# Tuning a nanobody against a helix-turn-helix regulator

The target is a helix-turn-helix transcriptional regulator from Pseudomonadota, possibly one domain of it: MAKSYQIDDCPVARTLDLIGERWTLLLLRDLLLHGPRRFQDFQASLPGVAPNTLSARLKTMEDNGLVRREMYSERPPRLEYVLTDKGKSLGPVVKAMREWGSKHR

The starting design is a 117-residue nanobody: EVQLVESGGGLVQPGGSLRLSCAASGGTLYYSLVGWFRQAPGKEREFVAAIYIIRGTTAYADSVKGRFTISADNSKNTAYLQMNSLKPEDTAVYYCAKYTGYPYDDWGQGTLVTVSS

A model of the two together, with the target as the first chain:
């Protein structure tokens, strides 16, 4: 990811550099709620996202160490997305967003 | 576009060994799930083995477990299928393919393996 929010010593900006693109927090939410997810599972929960946008967001999340792909047993084997420990550590952030959003309808 | 070229097929006696290679160009296999499949005459293509190269995670069809080993050499951008203790029922055209999410879409042209006396 380019340094689009490069502000000196700003932890919020550093966080936004990782999760600030459209859809990224909703992808994190899906993984926190459901555990491992396949590409088509994200498409079903986020019908407004174009496939190439979804692919790009997942790639960026993977490059930033928030998710990884893992092989799962099927015939033939396929890949699914799982949260890393770093990705899981964003749970409180997503929880706070959900609580705020519920309160401010 | 990733291009896959299989090699290493041939005629071998029962009990023999062959190593198949799947060389890629136009993109790296390192971040890819690569599979080997085979198709015998008159039969549907069936899964043989797969490797998710960055993790080193492998899977095998029950019919080949203990006899076949899949591996990769990232410096040569190549996946390998070592086939030991070959049987006549292993006779097939062997294809390598790359997983693209829906389903395996990048396929090689195949290499023939014949196991016969």
């Amino acid at each position: 990811m380019a340094k689009s929010y490069q502000i000196d010593d700003c932890p919020v900006a550093r966080t936004l550099d990782l999760i600030g693109e459209r859809w990224t927090l909703l992808l994190l939410r899906d993984l926190l709620l459901h555990g491992p997810r396949r590409f088509q599972d994200f498409q079903a929960s986020l019908p407004g996202v174009a496939p190439n946008t979804l692919s790009a967001r997942l790639k960026t999340m993977e490059d930033n160490g928030l998710v990884r792909r893992e092989m799962y047993s099927e015939r033939p084997p396929r890949l699914e997305y799982v949260l890393t420990d770093k990705g899981k550590s964003l749970g409180p952030v997503v929880k706070a967003m959900r609580e705020w959003g519920s309160k401010h309808r | 576009e990733v291009q896959l070229v299989e090699s290493g097929g041939g005629l071998v006696q029962p009990g023999g060994s062959l190593r198949l290679s799947c060389a890629a160009s136009g993109g790296t296999l390192y971040y890819s799930l690569v599979g080997w499949f085979r198709q015998a005459p008159g039969k549907e293509r069936e899964f043989v083995a797969a490797i998710y190269i960055i993790r080193g995670t492998t899977a095998y069809a029950d019919s080949v477990k203990g006899r076949f080993t899949i591996s990769a050499d990232n410096s040569k951008n190549t996946a390998y299928l070592q086939m030991n203790s070959l049987k006549p029922e292993d006779t097939a055209v062997y294809y390598c393919a790359k997983y693209t999410g829906y389903p395996y879409d990048d396929w090689g042209q195949g290499t023939l393996v014949t196991v016969s006396s």

Residues are numbered sequentially along each chain, without an antibody scheme. The nanobody sits over a target loop (R75 to P77) and the strands beside it. Its F37, F47, A50 and Y104 gather around the loop's prolines, its L33, Y52 and Y99 lie against the strands, and its D62 forms a salt bridge with target R75.

All structures and binding effects here are model predictions, and none has been measured. Every mutation is in the nanobody, and each mutant is compared with the reference, the best design up to that point.

1. What happens with A50I, Y99R and Y102W? A50 rests on target P77, Y99 lies against R78 and L79, and Y102 grazes Q40. The mutant ranks far worse, and no reliable pose emerges. Isoleucine may crowd the proline, or the new arginine may repel target R78.

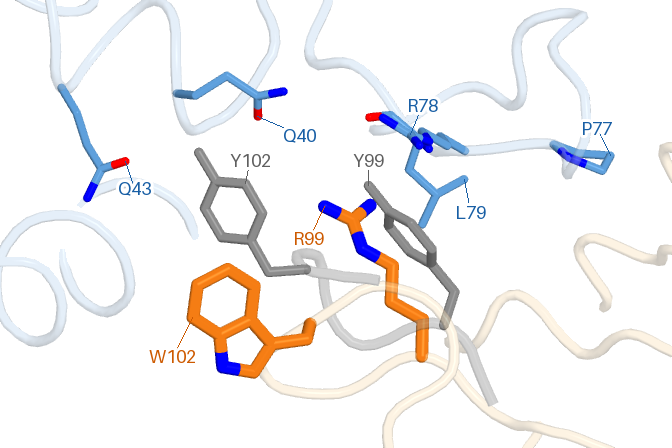
Y99R and Y102W laid onto the earlier pose near target Q40, R78 and L79, with old side chains gray, new ones orange and target residues blue. These views use one predicted model apiece and draw its polar contacts as dashes; the text counts only contacts that most of the models share.

2. How do Y52F, T58S and Y99I fare? Y52 covers target R69, M71 and L79, T58 brushes M71, and Y99 meets R78 and L79. Predicted affinity falls. The placement is uncertain, so there are no contacts to tell us which change matters.

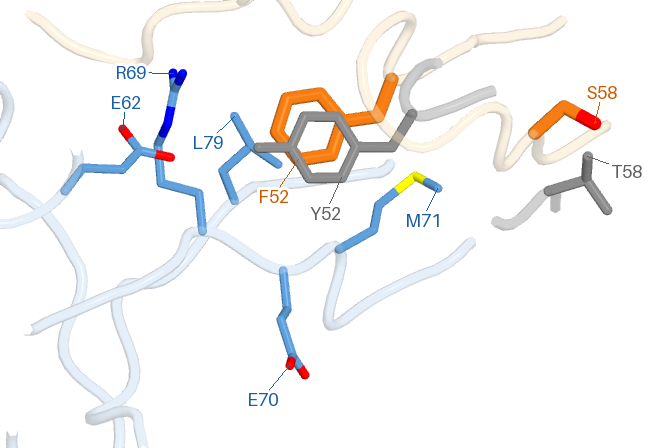
Y52F and T58S near target R69, M71 and L79.

3. What about A50G, T58I and Y104N? A50 touches target P77 and T58 skims M71, while Y104 leans on P76 and hydrogen-bonds to the P77 backbone. This mutant is far inferior by the score and lacks a dependable pose. Shrinking both 50 and 104 plausibly strips nonpolar cover from the prolines.

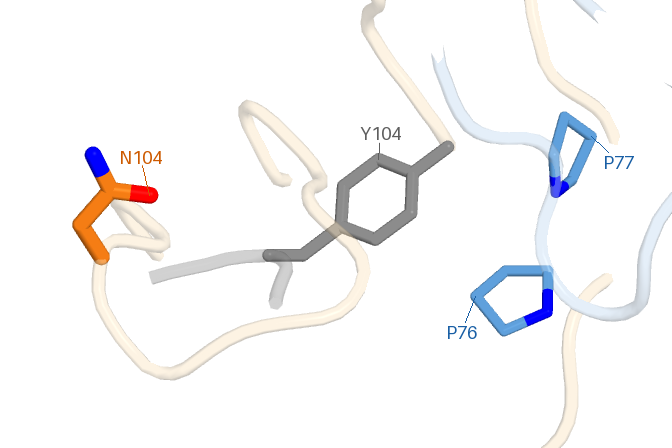
Y104N laid onto the earlier pose beside target P76 and P77.

4. Where do L33I, Y102R and Y104D lead? L33 nestles among target M71, P77, R78 and L79, Y102 just reaches Q40, and Y104 holds the proline loop. Predicted affinity drops sharply, and the model cannot place the nanobody with confidence. Aspartate is probably a poor substitute for a ring against proline, though it is one suspect among three.

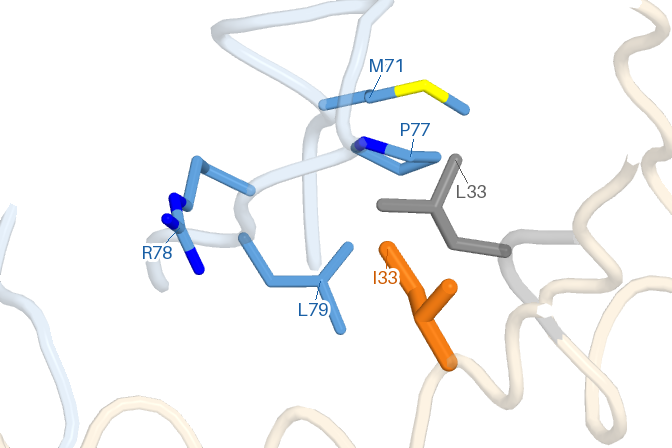
L33I among target M71, P77, R78 and L79.

5. What if three tyrosines change, as Y52L, Y102F and Y104F? They touch, in turn, the target strands around L79, the edge of Q40, and P76 and P77. The result ranks far worse, with no trustworthy pose. Phenylalanine at 104 has no hydroxyl to offer the target backbone, and leucine at 52 has no flat ring. Either could matter.

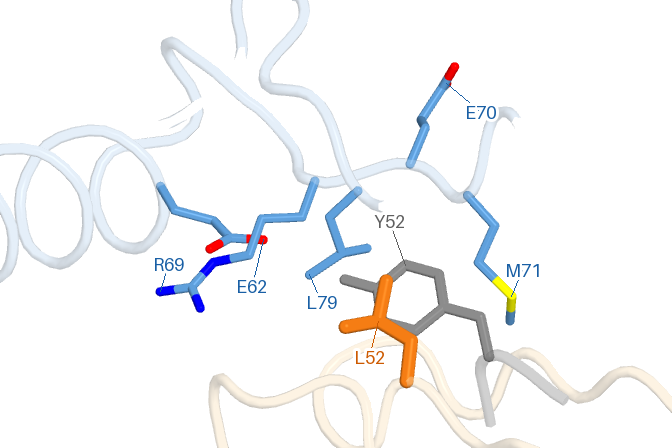
Y52L near target R69, M71 and L79.

6. How does CDR2 take R55T, T57S and A59T? R55 sits near the like charge of target R68, T57 grazes M71, and A59 grazes M71 and P77. The mutant is inferior by the score, and its pose is unresolved. Any relief from charge repulsion appears to be outweighed, perhaps by extra bulk at 59.

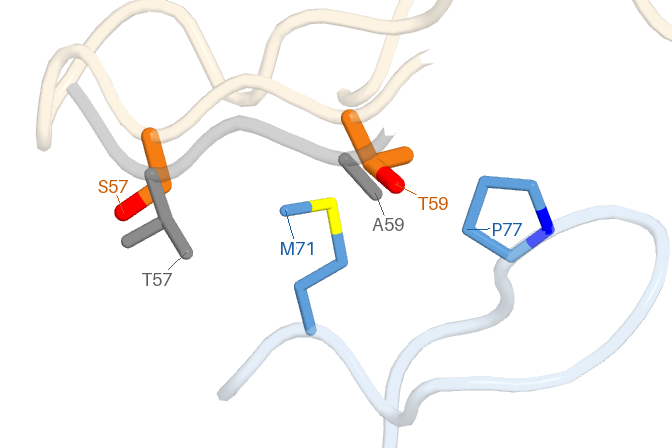
A59T and T57S beside target M71 and P77.

7. What comes of Y52F, T57S and Y104V? Y52 spans target R69, M71 and L79, T57 skims M71, and Y104 holds P76 and P77. Predicted affinity is about unchanged, so the reference stays. F52 keeps R69 and L79, S57 settles on M71, and V104 makes no lasting contact. Nanobody Y99 trades its packing for a hydrogen bond to the target P77 backbone, and T100 pairs its backbone with that of target L79. These new bonds may offset the lost tyrosine.

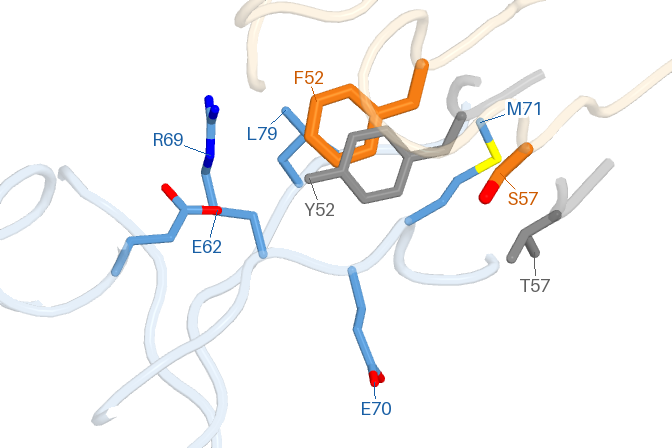
Y52F and T57S near target R69, M71 and L79.

8. What does Y52F do alone? It removes just the hydroxyl from the ring lying on target R69, M71 and L79. The mutant ranks better and becomes the reference. F52 still packs against R69 and L79 but lets go of M71. The hydroxyl had no evident hydrogen-bond partner on the target, so a plain ring may be cheaper to bury.

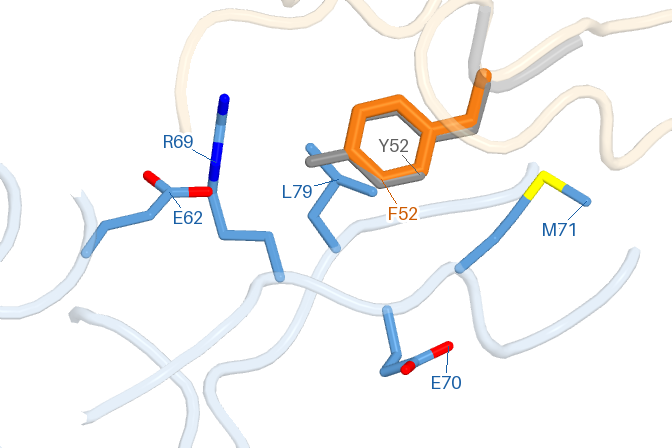
Y52F beside target R69, M71 and L79.

9. With F52 in place, what about Y31F, Y99T and Y104K? Y31 makes a backbone hydrogen bond to target R69, Y99 rests on R78 and L79, and Y104 grips the prolines. Predicted affinity falls steeply, and no convincing complex forms. Lysine may be unwelcome beside a loop flanked by target R75 and R78.

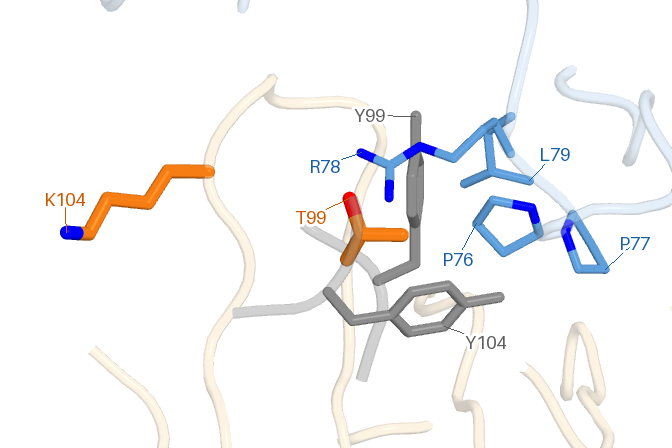
Y99T and Y104K near target P76, P77, R78 and L79.

10. How do L33Y, F52I and Y104V compare? L33 touches target M71 and P77 through L79, F52 touches R69 and L79, and Y104 covers the prolines. They rank far worse, without a reliable pose. V104 was tolerated in mutant 7, which points toward crowding at 33, the lost ring at 52, or the combination.

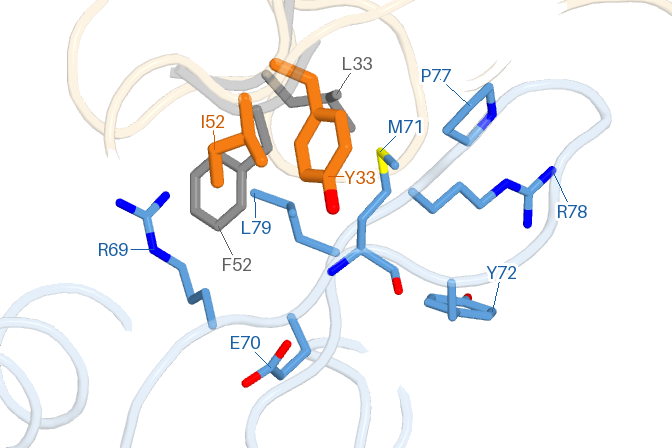
L33Y and F52I laid onto the earlier pose near target R69, M71 and L79.

11. What is the effect of L33M, A50Y and R55F? L33 and A50 both meet target P77, with L33 also on the strands, while R55 lightly touches R68 and R69. The design is far inferior by the score, and its placement is uncertain. A tyrosine may simply not fit where alanine meets the proline.

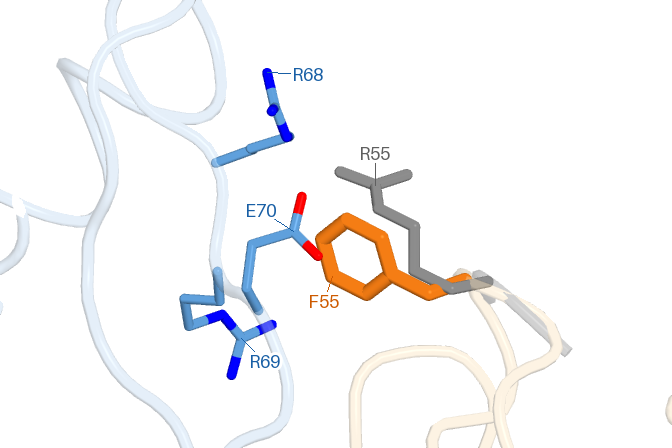
R55F laid onto the earlier pose near target R68, R69 and E70.

12. And Y31I, A59L and Y99F? Y31 has its backbone bond to target R69, A59 brushes M71 and P77, and Y99 lies on R78 and L79. Predicted affinity is much lower, with no dependable pose. As in mutant 6, a larger residue at 59 could be pressing on the target, but neither mutant isolates it.

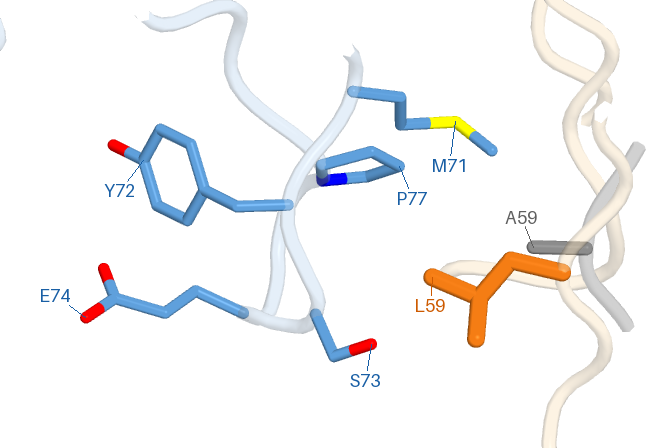
A59L beside target M71, S73, E74 and P77.

13. What do Y99E and G101D do in CDR3? Y99 packs against target R78 and L79, and G101 has no lasting contact. Predicted affinity rises, and both mutations enter the reference. E99 keeps that packing and adds a hydrogen bond to the L79 backbone, while D101 rests on target F39 and hydrogen-bonds to S55. Nanobody Y102 also gains target F39 and Q43, and P103 gains R78. The likely benefit is that CDR3 now engages the helices as well as the strand.

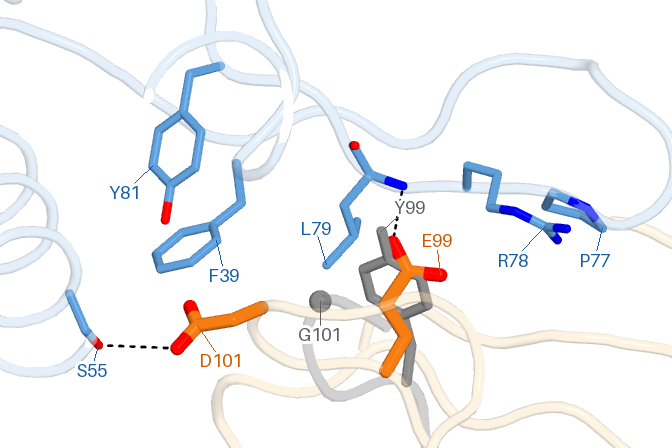
Y99E and G101D near target F39, S55, R78 and L79.

14. What follows from Y31R, Y102G and P103E? Y31 has its backbone bond to target R69, Y102 lies on F39, Q40 and Q43, hydrogen-bonding to the last, and P103 touches R78. The mutant is superior by the score, and all three are kept. R31 retains the backbone bond and forms salt bridges with target E62 and D63, despite the positive K59 and R69 nearby. Target R78 gains a salt bridge from E103 and a backbone hydrogen bond from G102, while nanobody E99 loses its R78 packing and its bond to L79. The new charge pairs probably outweigh the losses.

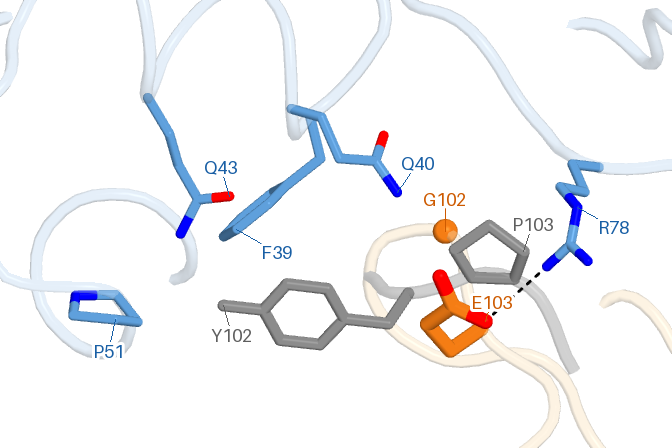
Y102G and P103E near target F39, Q40, Q43 and R78.

15. How about F52W, E99H and D101N? F52 sits on target R69 and L79, E99 on L79, and D101 between F39 and S55. This one ranks worse. W52 adds target E70 and M71, H99 adds R78, and N101 keeps the old contacts, but nanobody G102 loses its bond to R78. More contact is not enough here, perhaps because two negative charges are gone from an arginine-rich surface.

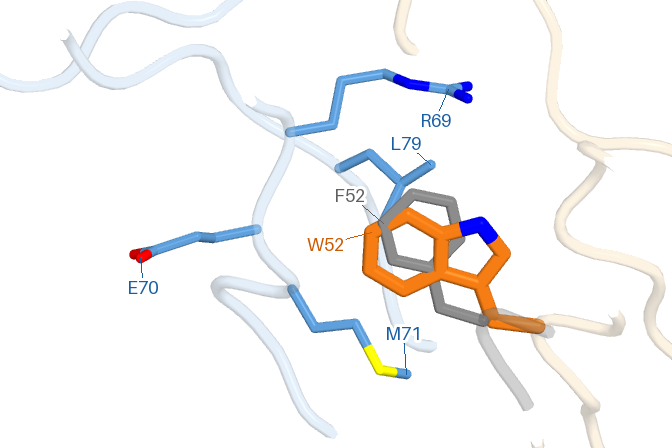
F52W against target R69, E70, M71 and L79.

16. What happens with L33F and Y104V? L33 now rests on target R78 and L79, and Y104 still holds the prolines. Predicted affinity plunges, and the pose is no longer reliable. The space at 33 may be too tight for a ring, with the smaller residue at 104 possibly adding to the cost.

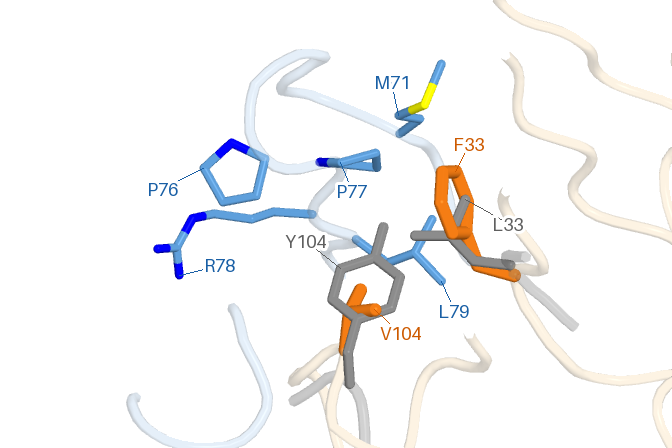
L33F and Y104V near target P76, P77, R78 and L79.

17. Where do T57V and Y104I land? T57 skims target M71, and Y104 covers both prolines and bonds to the P77 backbone. The mutant ranks far worse. V57 still only skims M71, but I104 hardly reaches P77 and makes no hydrogen bond. Nanobody F37 and F47 both slip off target P76, and G102 loses its bond to R78. This suggests that the tyrosine helps seat the whole loop in this design.

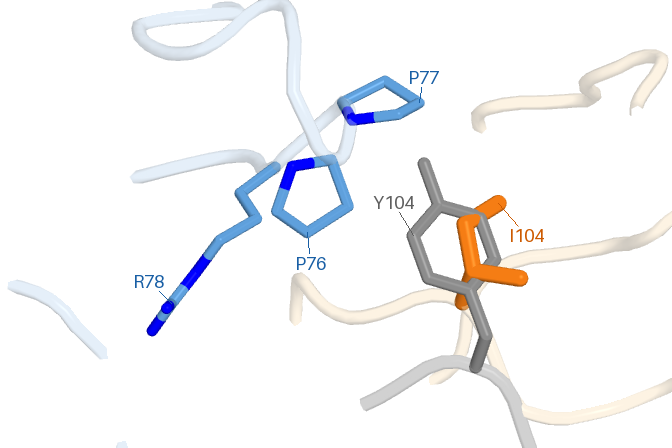
Y104I beside target P76, P77 and R78.

18. What do Y30R, I54L and T57S bring? Y30 and I54 have no persistent target contact, and T57 grazes M71. The mutant is superior by the score and takes over as the reference. R30 still makes no lasting contact, L54 just reaches target E62 and R69, and S57 grazes M71 as before. Such faint contacts do not explain the gain.

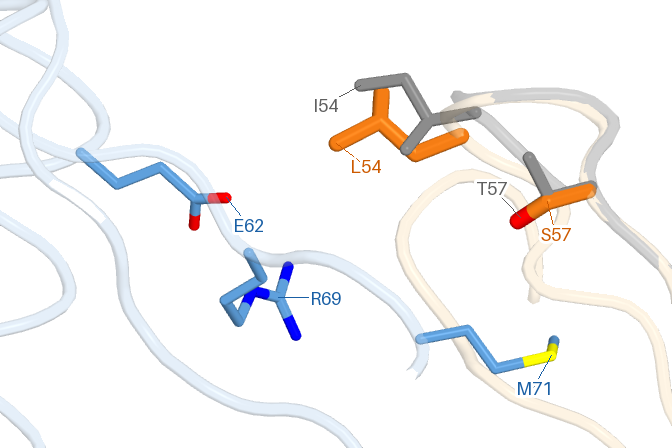
I54L and T57S near target E62, R69 and M71.

19. What does T58I do alone? The threonine only brushes target M71. Predicted affinity holds about level, and the mutation is not kept. I58 brushes M71 too, while nanobody S57 packs against it more fully. Position 58 seems too peripheral for the extra nonpolar surface to count.

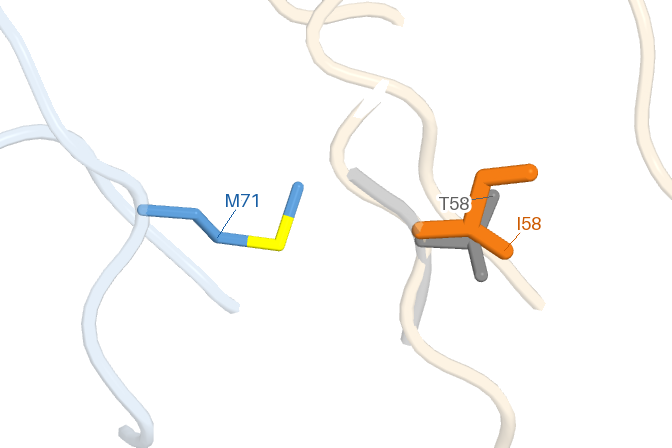
T58I beside target M71.

The best design is mutant 18, which carries Y30R, Y31R, Y52F, I54L, T57S, Y99E, G101D, Y102G and P103E. It ranks far better than the start, and its interface is predicted with confidence.

Its sequence is: EVQLVESGGGLVQPGGSLRLSCAASGGTLRRSLVGWFRQAPGKEREFVAAIFILRGSTAYADSVKGRFTISADNSKNTAYLQMNSLKPEDTAVYYCAKETDGEYDDWGQGTLVTVSS

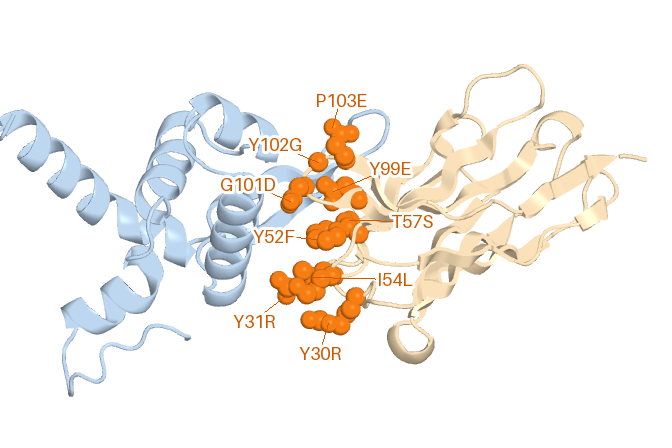
The final complex, with the target pale blue, the nanobody pale orange and the side chains that differ from the start as orange spheres.

So what does this target want? The predictions favor a snug nonpolar seat for its P76 and P77, built from nanobody F37, F47, a small A50 and Y104, which also hydrogen-bonds to the loop's backbone. On the neighboring strands they favor leucine at 33 and phenylalanine at 52, the only gain traced to a single mutation.

Around that core, they favor matched polar groups: arginine at 31 for target E62 and D63, aspartate at 101 for target F39 and S55, and glutamate at 103 for target R78. Glutamate at 99 lies on target L79, and glycine at 102 bonds to target R78 through its backbone. These arrived in groups, so their individual worth is uncertain.

The predictions argue against replacing L33 or A50, enlarging A59, putting an aliphatic residue at 52, or making CDR3 less acidic. They also discourage giving up Y104, whose loss was tolerated only once, when other CDR3 residues made new hydrogen bonds. These warnings all come from combined mutations, so they are best read as patterns.